# A nanobody against a methionine-rich face of peroxiredoxin

This site on peroxiredoxin mixes flexible, oily methionines with exposed loop backbone and charged side chains. A binder has to cover the nonpolar surface without leaving polar groups buried and unpaired. The structures and outcomes here all come from computation, so every change in binding is a prediction rather than a measurement.

Target: MSENKKKLSLIVFSGTIDKLMPVGILASGAAAAGYEVNVFFTFWGLNAITKKSMEGMQPIDKNYEQFGPMMMQKMKEMNFPMWTQLLEQAKEVGEVKVIACSTTMEFFGIKRDDLAPFVDDVAGVATFLDRAEGGITLFI

Starting nanobody: QVQLQESGGGLVQAGGSLRLSCAASGSISDSAIAGWYRQAPGKQREFVAISWGGYEGYAGSVKGRFTISRDNAKNTVYLQMNSLEPEDTAVYYCNVDKGFGSYWGQGTQVTVSA

Here is the predicted structure of the unmutated complex.
């Protein structure tokens, strides 16, 4: 039995801002709607959640370079929050856990102290799958 | 953690030019998003210009008259303002966005007289 709590679980493979903006939007919307939200950063998504990555902005995917900057300008004109602000806002209004993939950390030589402050846990795939069971799971 | 200080504002007659500077207290990454905004009395702050990577974008009301630029070696962002109009009168704010936050200067007054 799901105990009537809806779940959204995001597997964040991509570390480009065009993919990370939807992550922030989905997490924020789901948290506001009462979902339990898990956001699992793996591979190039994991690179995006390091302190080093947070010193600038994540790049746009090569395939979207022509239009991505114009979309960013529009977002700034609308005073739309960046994906990290959306994620932090989601954590304030709902149940949101940000999880760094432990296997990817070992592969890339990333230590827990290298991770952004909003990262809640370091865990493997088995722990993530256990949390995601019975909910909506999206790969981004 | 990054402090921004605007300079170069002042009083200028319509048709004139001004160059605003925004000095950062620390390094501005090439990937950080730099921008200029302005707020006229009694109005909401509005977007003026953005620089990100090689991209430059402008509000329609200033396009062709204003140019944003960066000198990363000096940790400085510029706004060149040409063909100024009385409607450009406002406090101009520098902004830098990074993954950890959005940083703003305290603003510099630009006044364009008829």
């Amino acid at each position: 039995m799901s105990e009537n709590k809806k779940k959204l679980s995001l597997i964040v493979f991509s570390g480009t801002i065009d993919k990370l903006m939807p992550v922030g939007i989905l997490a924020s919307g789901a948290a506001a709607a009462g979902y339990e939200v898990n956001v699992f950063f793996t591979f190039w998504g994991l690179n995006a959640i390091t302190k080093k990555s947070m010193e600038g902005m994540q790049p746009i995917d090569k395939n979207y370079e022509q239009f991505g900057p114009m979309m960013m300008q529009k977002m700034k004109e609308m005073n739309f929050p960046m994906w990290t602000q959306l994620l932090e806002q989601a954590k304030e209004v709902g149940e949101v856990k940000v999880i760094a993939c432990s296997t990817t950390m070992e592969f890339f030589g990333i230590k827990r102290d290298d991770l952004a402050p909003f990262v809640d846990d370091v865990a493997g795939v088995a722990t993530f799958l256990d949390r995601a069971e019975g909910g909506i799971t999206l790969f981004i | 953690q990054v402090q921004l200080q605007e300079s170069g504002g002042g009083l200028v007659q319509a048709g004139g030019s001004l160059r605003l500077s925004c000095a950062a207290s620390g390094s501005i990454s090439d990937s950080a998003i730099a921008g200029w905004y302005r707020q006229a009395p009694g109005k909401q702050r509005e977007f003026v210009a953005i620089s990100w990577g090689g991209y430059e974008g402008y509000a329609g009301s200033v396009k062709g008259r204003f140019t944003i630029s960066r000198d990363n070696a000096k940790n400085t962002v510029y706004l060149q303002m040409n063909s100024l109009e009385p409607e450009d009168t406002a406090v101009y704010y520098c902004n830098v966005d990074k993954g950890f936050g959005s940083y703003w200067g305290q603003g510099t007054q630009v006044t364009v007289s008829a």

Residues are numbered sequentially along each chain, not by an antibody scheme. Each trial alters the baseline, meaning the best design so far, and is judged against it.

## CDR2 and the neighbouring loops

Trial 1, G57T+D97F, ranks far worse than the starting design. In CDR2, Gly57 only grazes target Gln73, while Asp97 in CDR3 forms a salt bridge with target Lys76. Phenylalanine cannot replace that charge pair, but the variant has no reliable pose, and neither change can be blamed alone.

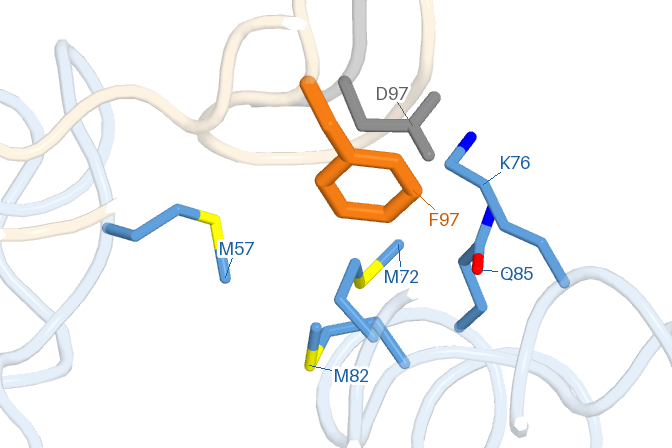
D97F near target Met72, Lys76 and Met82, with the old side chain gray, the new one orange and target residues blue. These views use one predicted model apiece and draw its polar contacts as dashes; only those that persist from model to model count as bonds in the text.

Trial 2, Y55N, leaves predicted binding about the same. The binder's Tyr55 rests on target Pro69 and Met70 and hydrogen-bonds to Gln73. Asparagine keeps only the Pro69 contact, suggesting that the ring's other interactions add little.

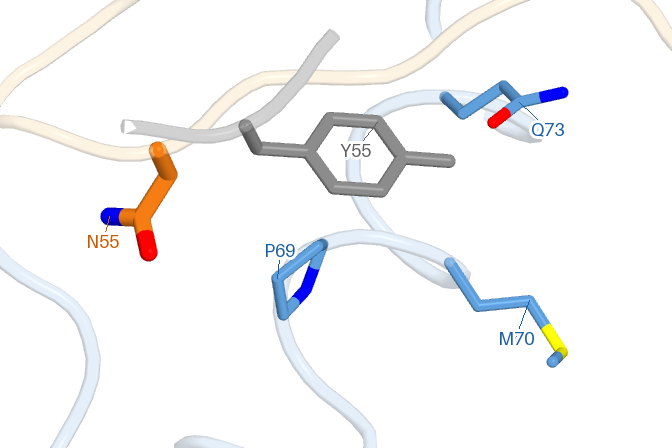
Y55N with target Pro69, Met70 and Gln73.

Y55S, in trial 3, also ranks level with the baseline. Even serine reaches target Pro69, so this CDR2 position appears not to need a large side chain.

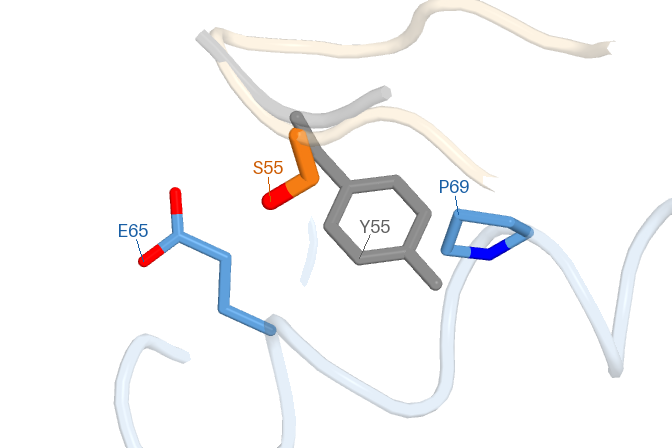
Y55S near target Glu65 and Pro69, with the old binder laid onto the new pose.

In trial 4, A32P+W52I ranks far worse and yields no dependable pose. Ala32 in CDR1 scarcely meets the target, whereas Trp52 in CDR2 lies against target Ile17, Met57, Ile60, Pro69 and Met72. Isoleucine may cover too little of this patch, or proline may distort CDR1.

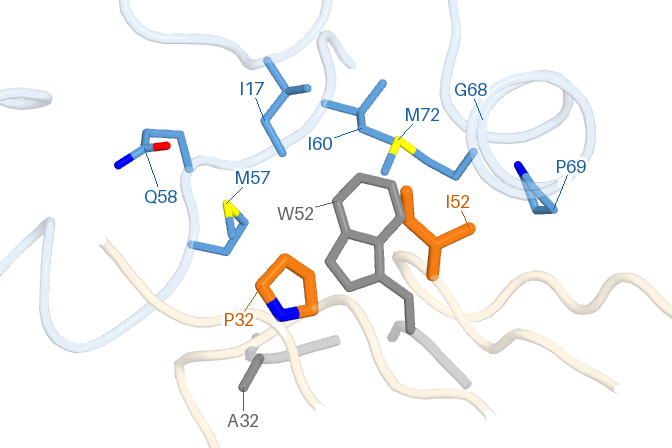
A32P+W52I with target Ile17, Met57, Ile60, Pro69 and Met72.

## The CDR3 tip and the Met54 patch

Trial 5, F100M, is predicted to bind more tightly and becomes the baseline. Both side chains sit against target Met54, so the contacts do not explain the gain. Flexible methionine may simply fit the surface better than a rigid ring.

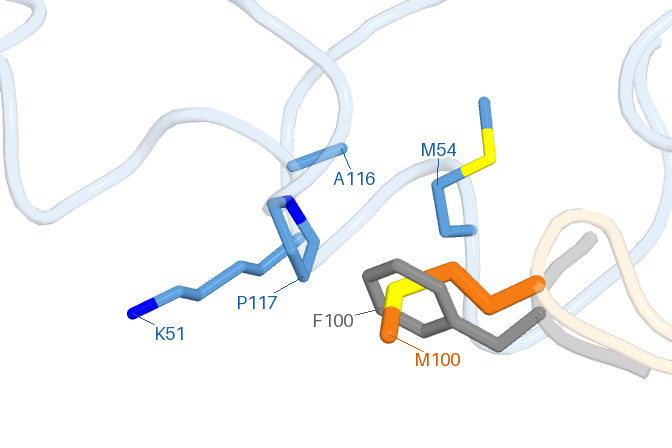
F100M beside target Lys51, Met54 and Pro117.

G99A, in trial 6, is predicted to stabilize the complex and is carried forward. The binder's Gly99 hydrogen-bonds through its backbone to target Met54, Gly56 and Thr84. Alanine keeps the Gly56 and Thr84 bonds and trades the Met54 bond for packing, so its methyl group plausibly fills space while restraining the loop. Contacts also shift elsewhere: framework Tyr37 reaches target Lys76, and Tyr55 lets go of target Met70 and Gln73.

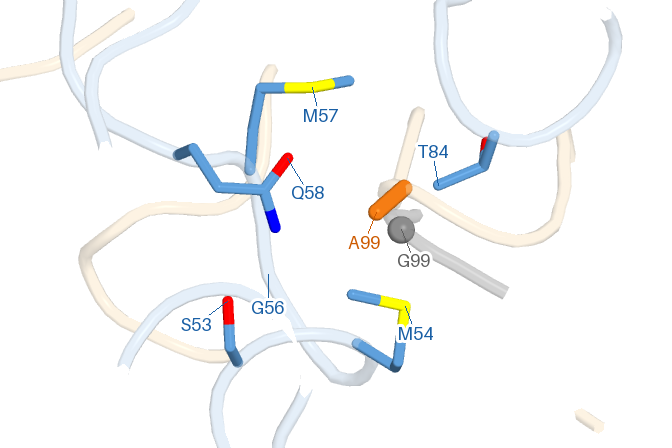
G99A with target Met54, Gly56 and Thr84.

Trial 7, W52Q+A99I, is predicted to bind more weakly. Isoleucine at the CDR3 tip reaches further, to target Met82 and Trp83 among others, but loses the backbone bond to Thr84. Glutamine only brushes the patch that Trp52 covers. That lost packing is a plausible cause, though the two changes are not separated.

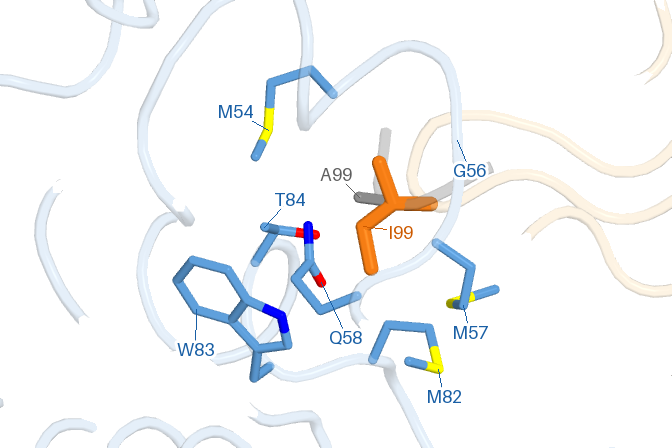
A99I among target Met54, Met82, Trp83 and Thr84.

Trial 8, the reversal M100F, ranks worse. Phenylalanine keeps methionine's contacts with target Met54 and Thr84 and adds Glu88 and Phe118. Methionine is thus favored with either glycine or alanine before it, and touching more residues does not guarantee a better fit.

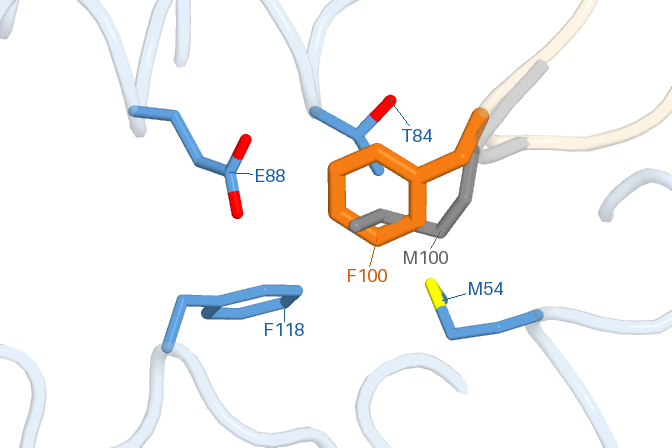
M100F with target Met54, Thr84, Glu88 and Phe118.

## The Pro69 helix and Lys76

In trial 9, W52Y+Y55I is predicted to bind more tightly, and both changes enter the baseline. Tyr52 gives up tryptophan's contacts with target Ile17 and Pro59 but still covers Met57, Ile60, Gly68, Pro69 and Met72. It also hydrogen-bonds to the backbone of target Gln58 and Ile60. Ile55 touches only Pro69, where Tyr55 in the preceding baseline also reaches Glu65 and Gln66. An aromatic ring with a well-placed hydroxyl is an attractive explanation, but neither change is tested alone.

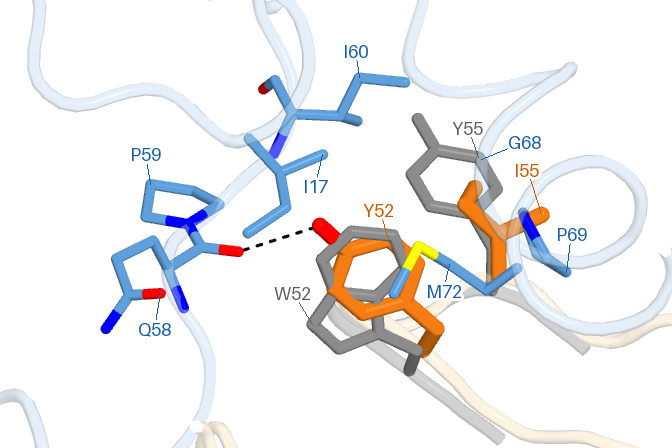
W52Y+Y55I with target Gln58, Ile60, Pro69 and Met72.

Trial 10, I50V, is predicted to destabilize the complex. Ile50 in CDR2 spans target Pro69 and Gln73. Valine, one carbon shorter, reaches only Pro69 and probably leaves a gap.

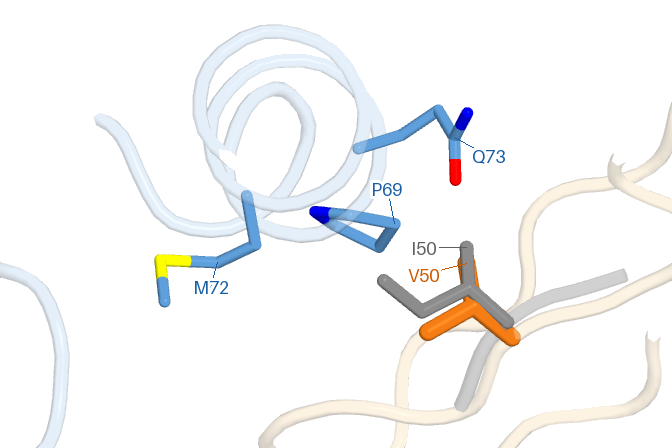
I50V facing target Pro69, Met72 and Gln73.

N95E ranks worse in trial 11. At the base of CDR3, Asn95 hydrogen-bonds to target Lys76, and glutamate turns this into a salt bridge. Because the binder's Asp97 already pairs with that lysine, another nearby acid may cost more in repulsion and lost hydration than it returns.

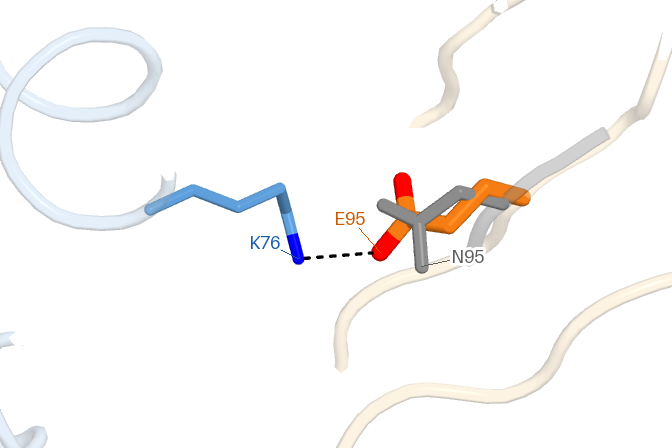
N95E beside target Lys76.

Trial 12, I50Q, is predicted to bind far more weakly. Glutamine keeps the contact with target Pro69 but not Gln73. Framework Phe47 also loses target Met70, and Tyr52 loses its packing against target Ile60. Together with the valine result, this suggests that the position needs enough nonpolar bulk and tolerates a polar amide poorly.

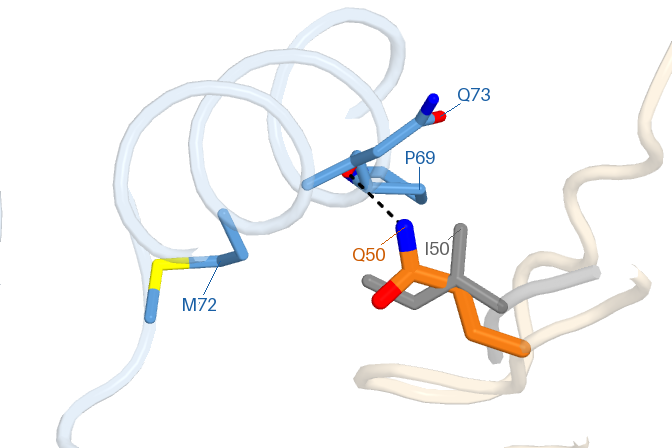
I50Q facing target Pro69, Met72 and Gln73.

## CDR1 and CDR3 around Glu55 and Met57

Trial 13, S29E+I33L, ranks worse. In CDR1, Leu33 touches target Met57 and Met72 just as Ile33 does. Glu29 settles against target Gly56, which Ser29 only skims, and Met100 loses target Phe118. An acid near target Glu55 or the different branching of leucine could be responsible.

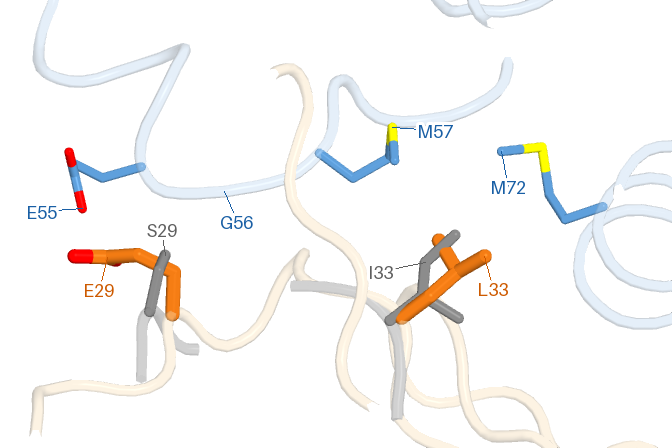
S29E+I33L with target Glu55, Gly56, Met57 and Met72.

Predicted binding is essentially unchanged by K98R in trial 14. Lys98 in CDR3 lies along target Glu55 and forms a salt bridge with it. Arginine lacks the bridge but touches both Glu55 and Gly56, so either the extra packing compensates or the bridge is worth little.

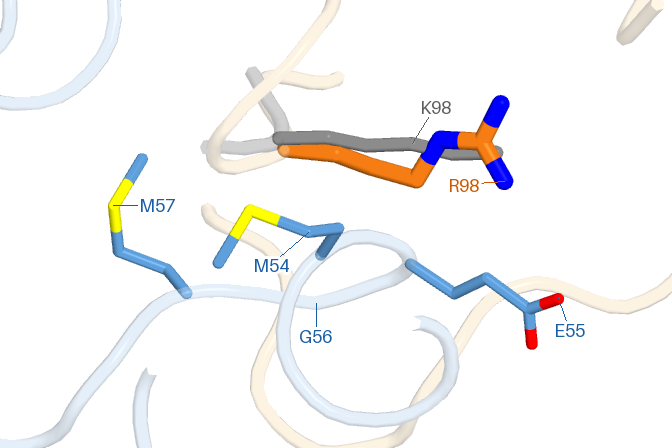
K98R beside target Glu55 and Gly56.

In trial 15, S29T+A32D is predicted to destabilize the complex. Thr29 makes no lasting target contact, while Asp32 gains a hydrogen bond to the backbone of target Met57. Meanwhile Lys98 swaps its salt bridge with target Glu55 for a bond to that residue's backbone, Tyr52 loses target Met57, and Met100 loses target Phe118. The pair seems to disturb more than the new bonds repay.

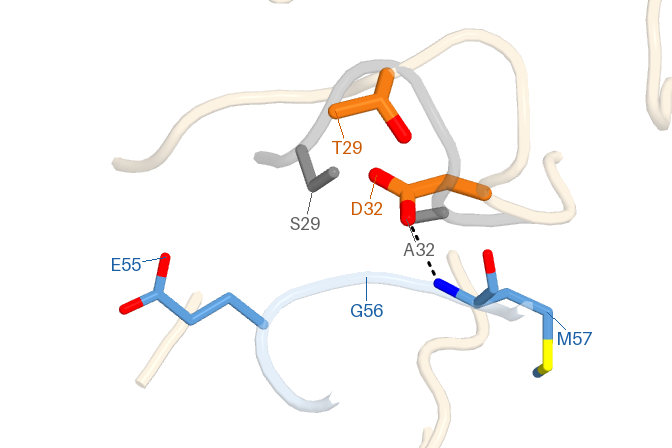
S29T+A32D with target Glu55, Gly56 and Met57.

Trial 16, D97Y, is predicted to bind more weakly. Tyrosine lies against target Met57, Met72 and Met82 but gives up the salt bridge to Lys76. This single change suggests that the charge pair is worth more than added methionine packing, consistent with trial 1.

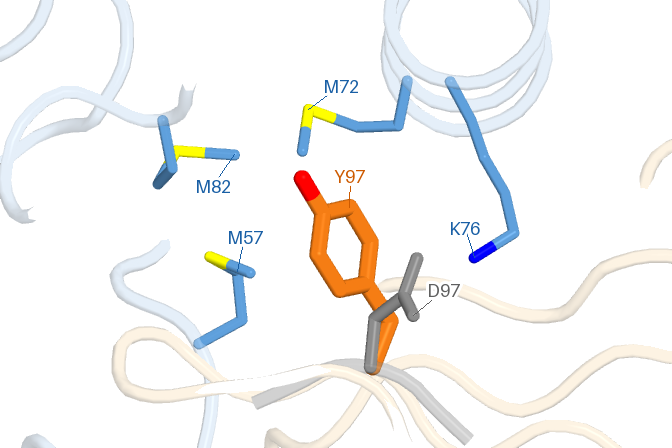
D97Y among target Met57, Met72, Lys76 and Met82.

I33V+S102M, in trial 17, ranks worse. Val33 still meets target Met57 and Met72, but in CDR3, Met102 merely leans on target Lys76, to which Ser102 hydrogen-bonds. Phe47 also loses target Met70, and Ile50 loses target Gln73. The smaller CDR1 side chain, the missing bond or both may account for the drop.

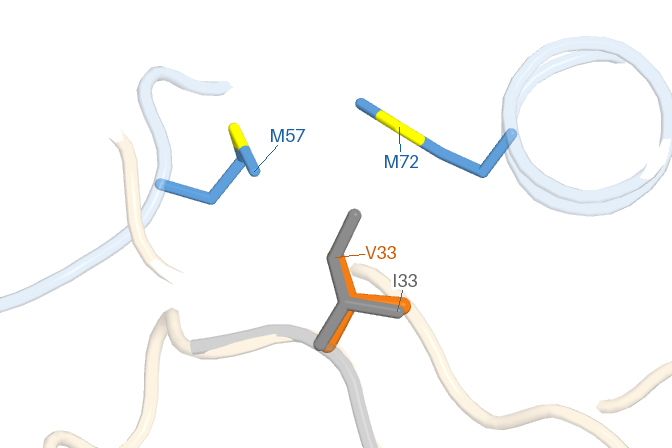
I33V against target Met57 and Met72.

Trial 18, A99Q, ranks about the same, so alanine stays. Glutamine retains the backbone bond to target Gly56, still hydrogen-bonds to Thr84, and extends to Met82 and Trp83, while Met100 loses target Phe118. There seems to be room for a larger residue here, without a net benefit.

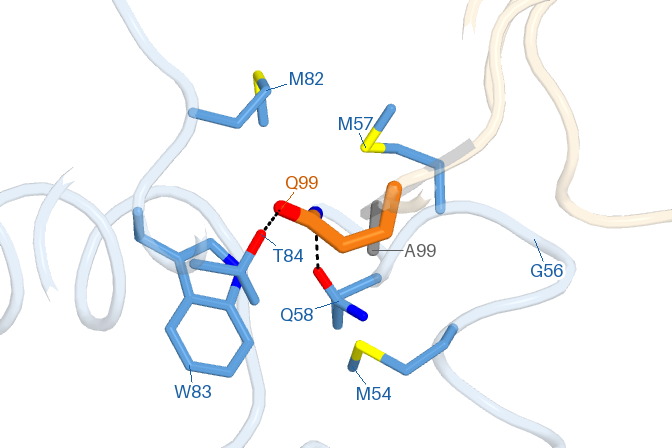
A99Q with target Met54, Gly56, Met82, Trp83 and Thr84.

## The whole interface

The best design is the one from trial 9, carrying W52Y+Y55I+G99A+F100M. It ranks far better than the starting nanobody, and its interface is predicted with confidence.

Final nanobody: QVQLQESGGGLVQAGGSLRLSCAASGSISDSAIAGWYRQAPGKQREFVAISYGGIEGYAGSVKGRFTISRDNAKNTVYLQMNSLEPEDTAVYYCNVDKAMGSYWGQGTQVTVSA

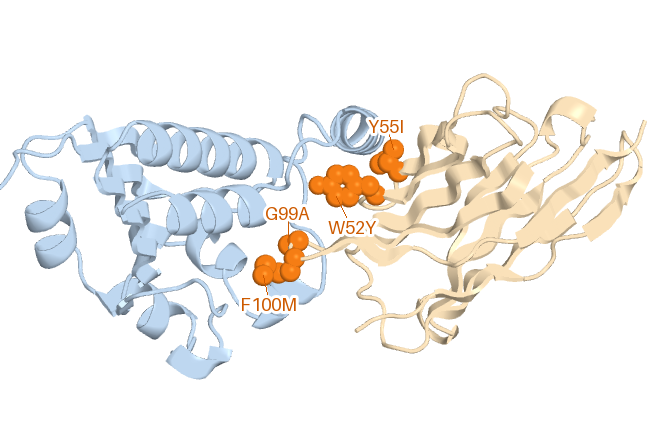
The final complex, with the target pale blue, the binder pale orange and the side chains that differ from the start as orange spheres.

The predictions favor an aromatic residue at binder position 52, over target Met57, Ile60, Pro69 and Met72. In the best design this is tyrosine, which also bonds to the target's backbone. Beside it, Ile50 is preferred to a shorter or polar residue, while position 55 accepts varied side chains. Ile33 covers the target's Met57 and Met72, and none of the variants that alter CDR1 helps, though all involve paired changes.

At the CDR3 tip, the predictions favor alanine over glycine at position 99, with glutamine tolerated, and methionine over phenylalanine at position 100, against target Met54. Position 98 takes lysine or arginine beside target Glu55. Target Lys76 is best served by Asp97, with neutral hydrogen-bond partners at positions 95 and 102. The predictions argue against adding another acid there, replacing Asp97 with an aromatic ring, or choosing a larger side chain simply because it touches more of the target.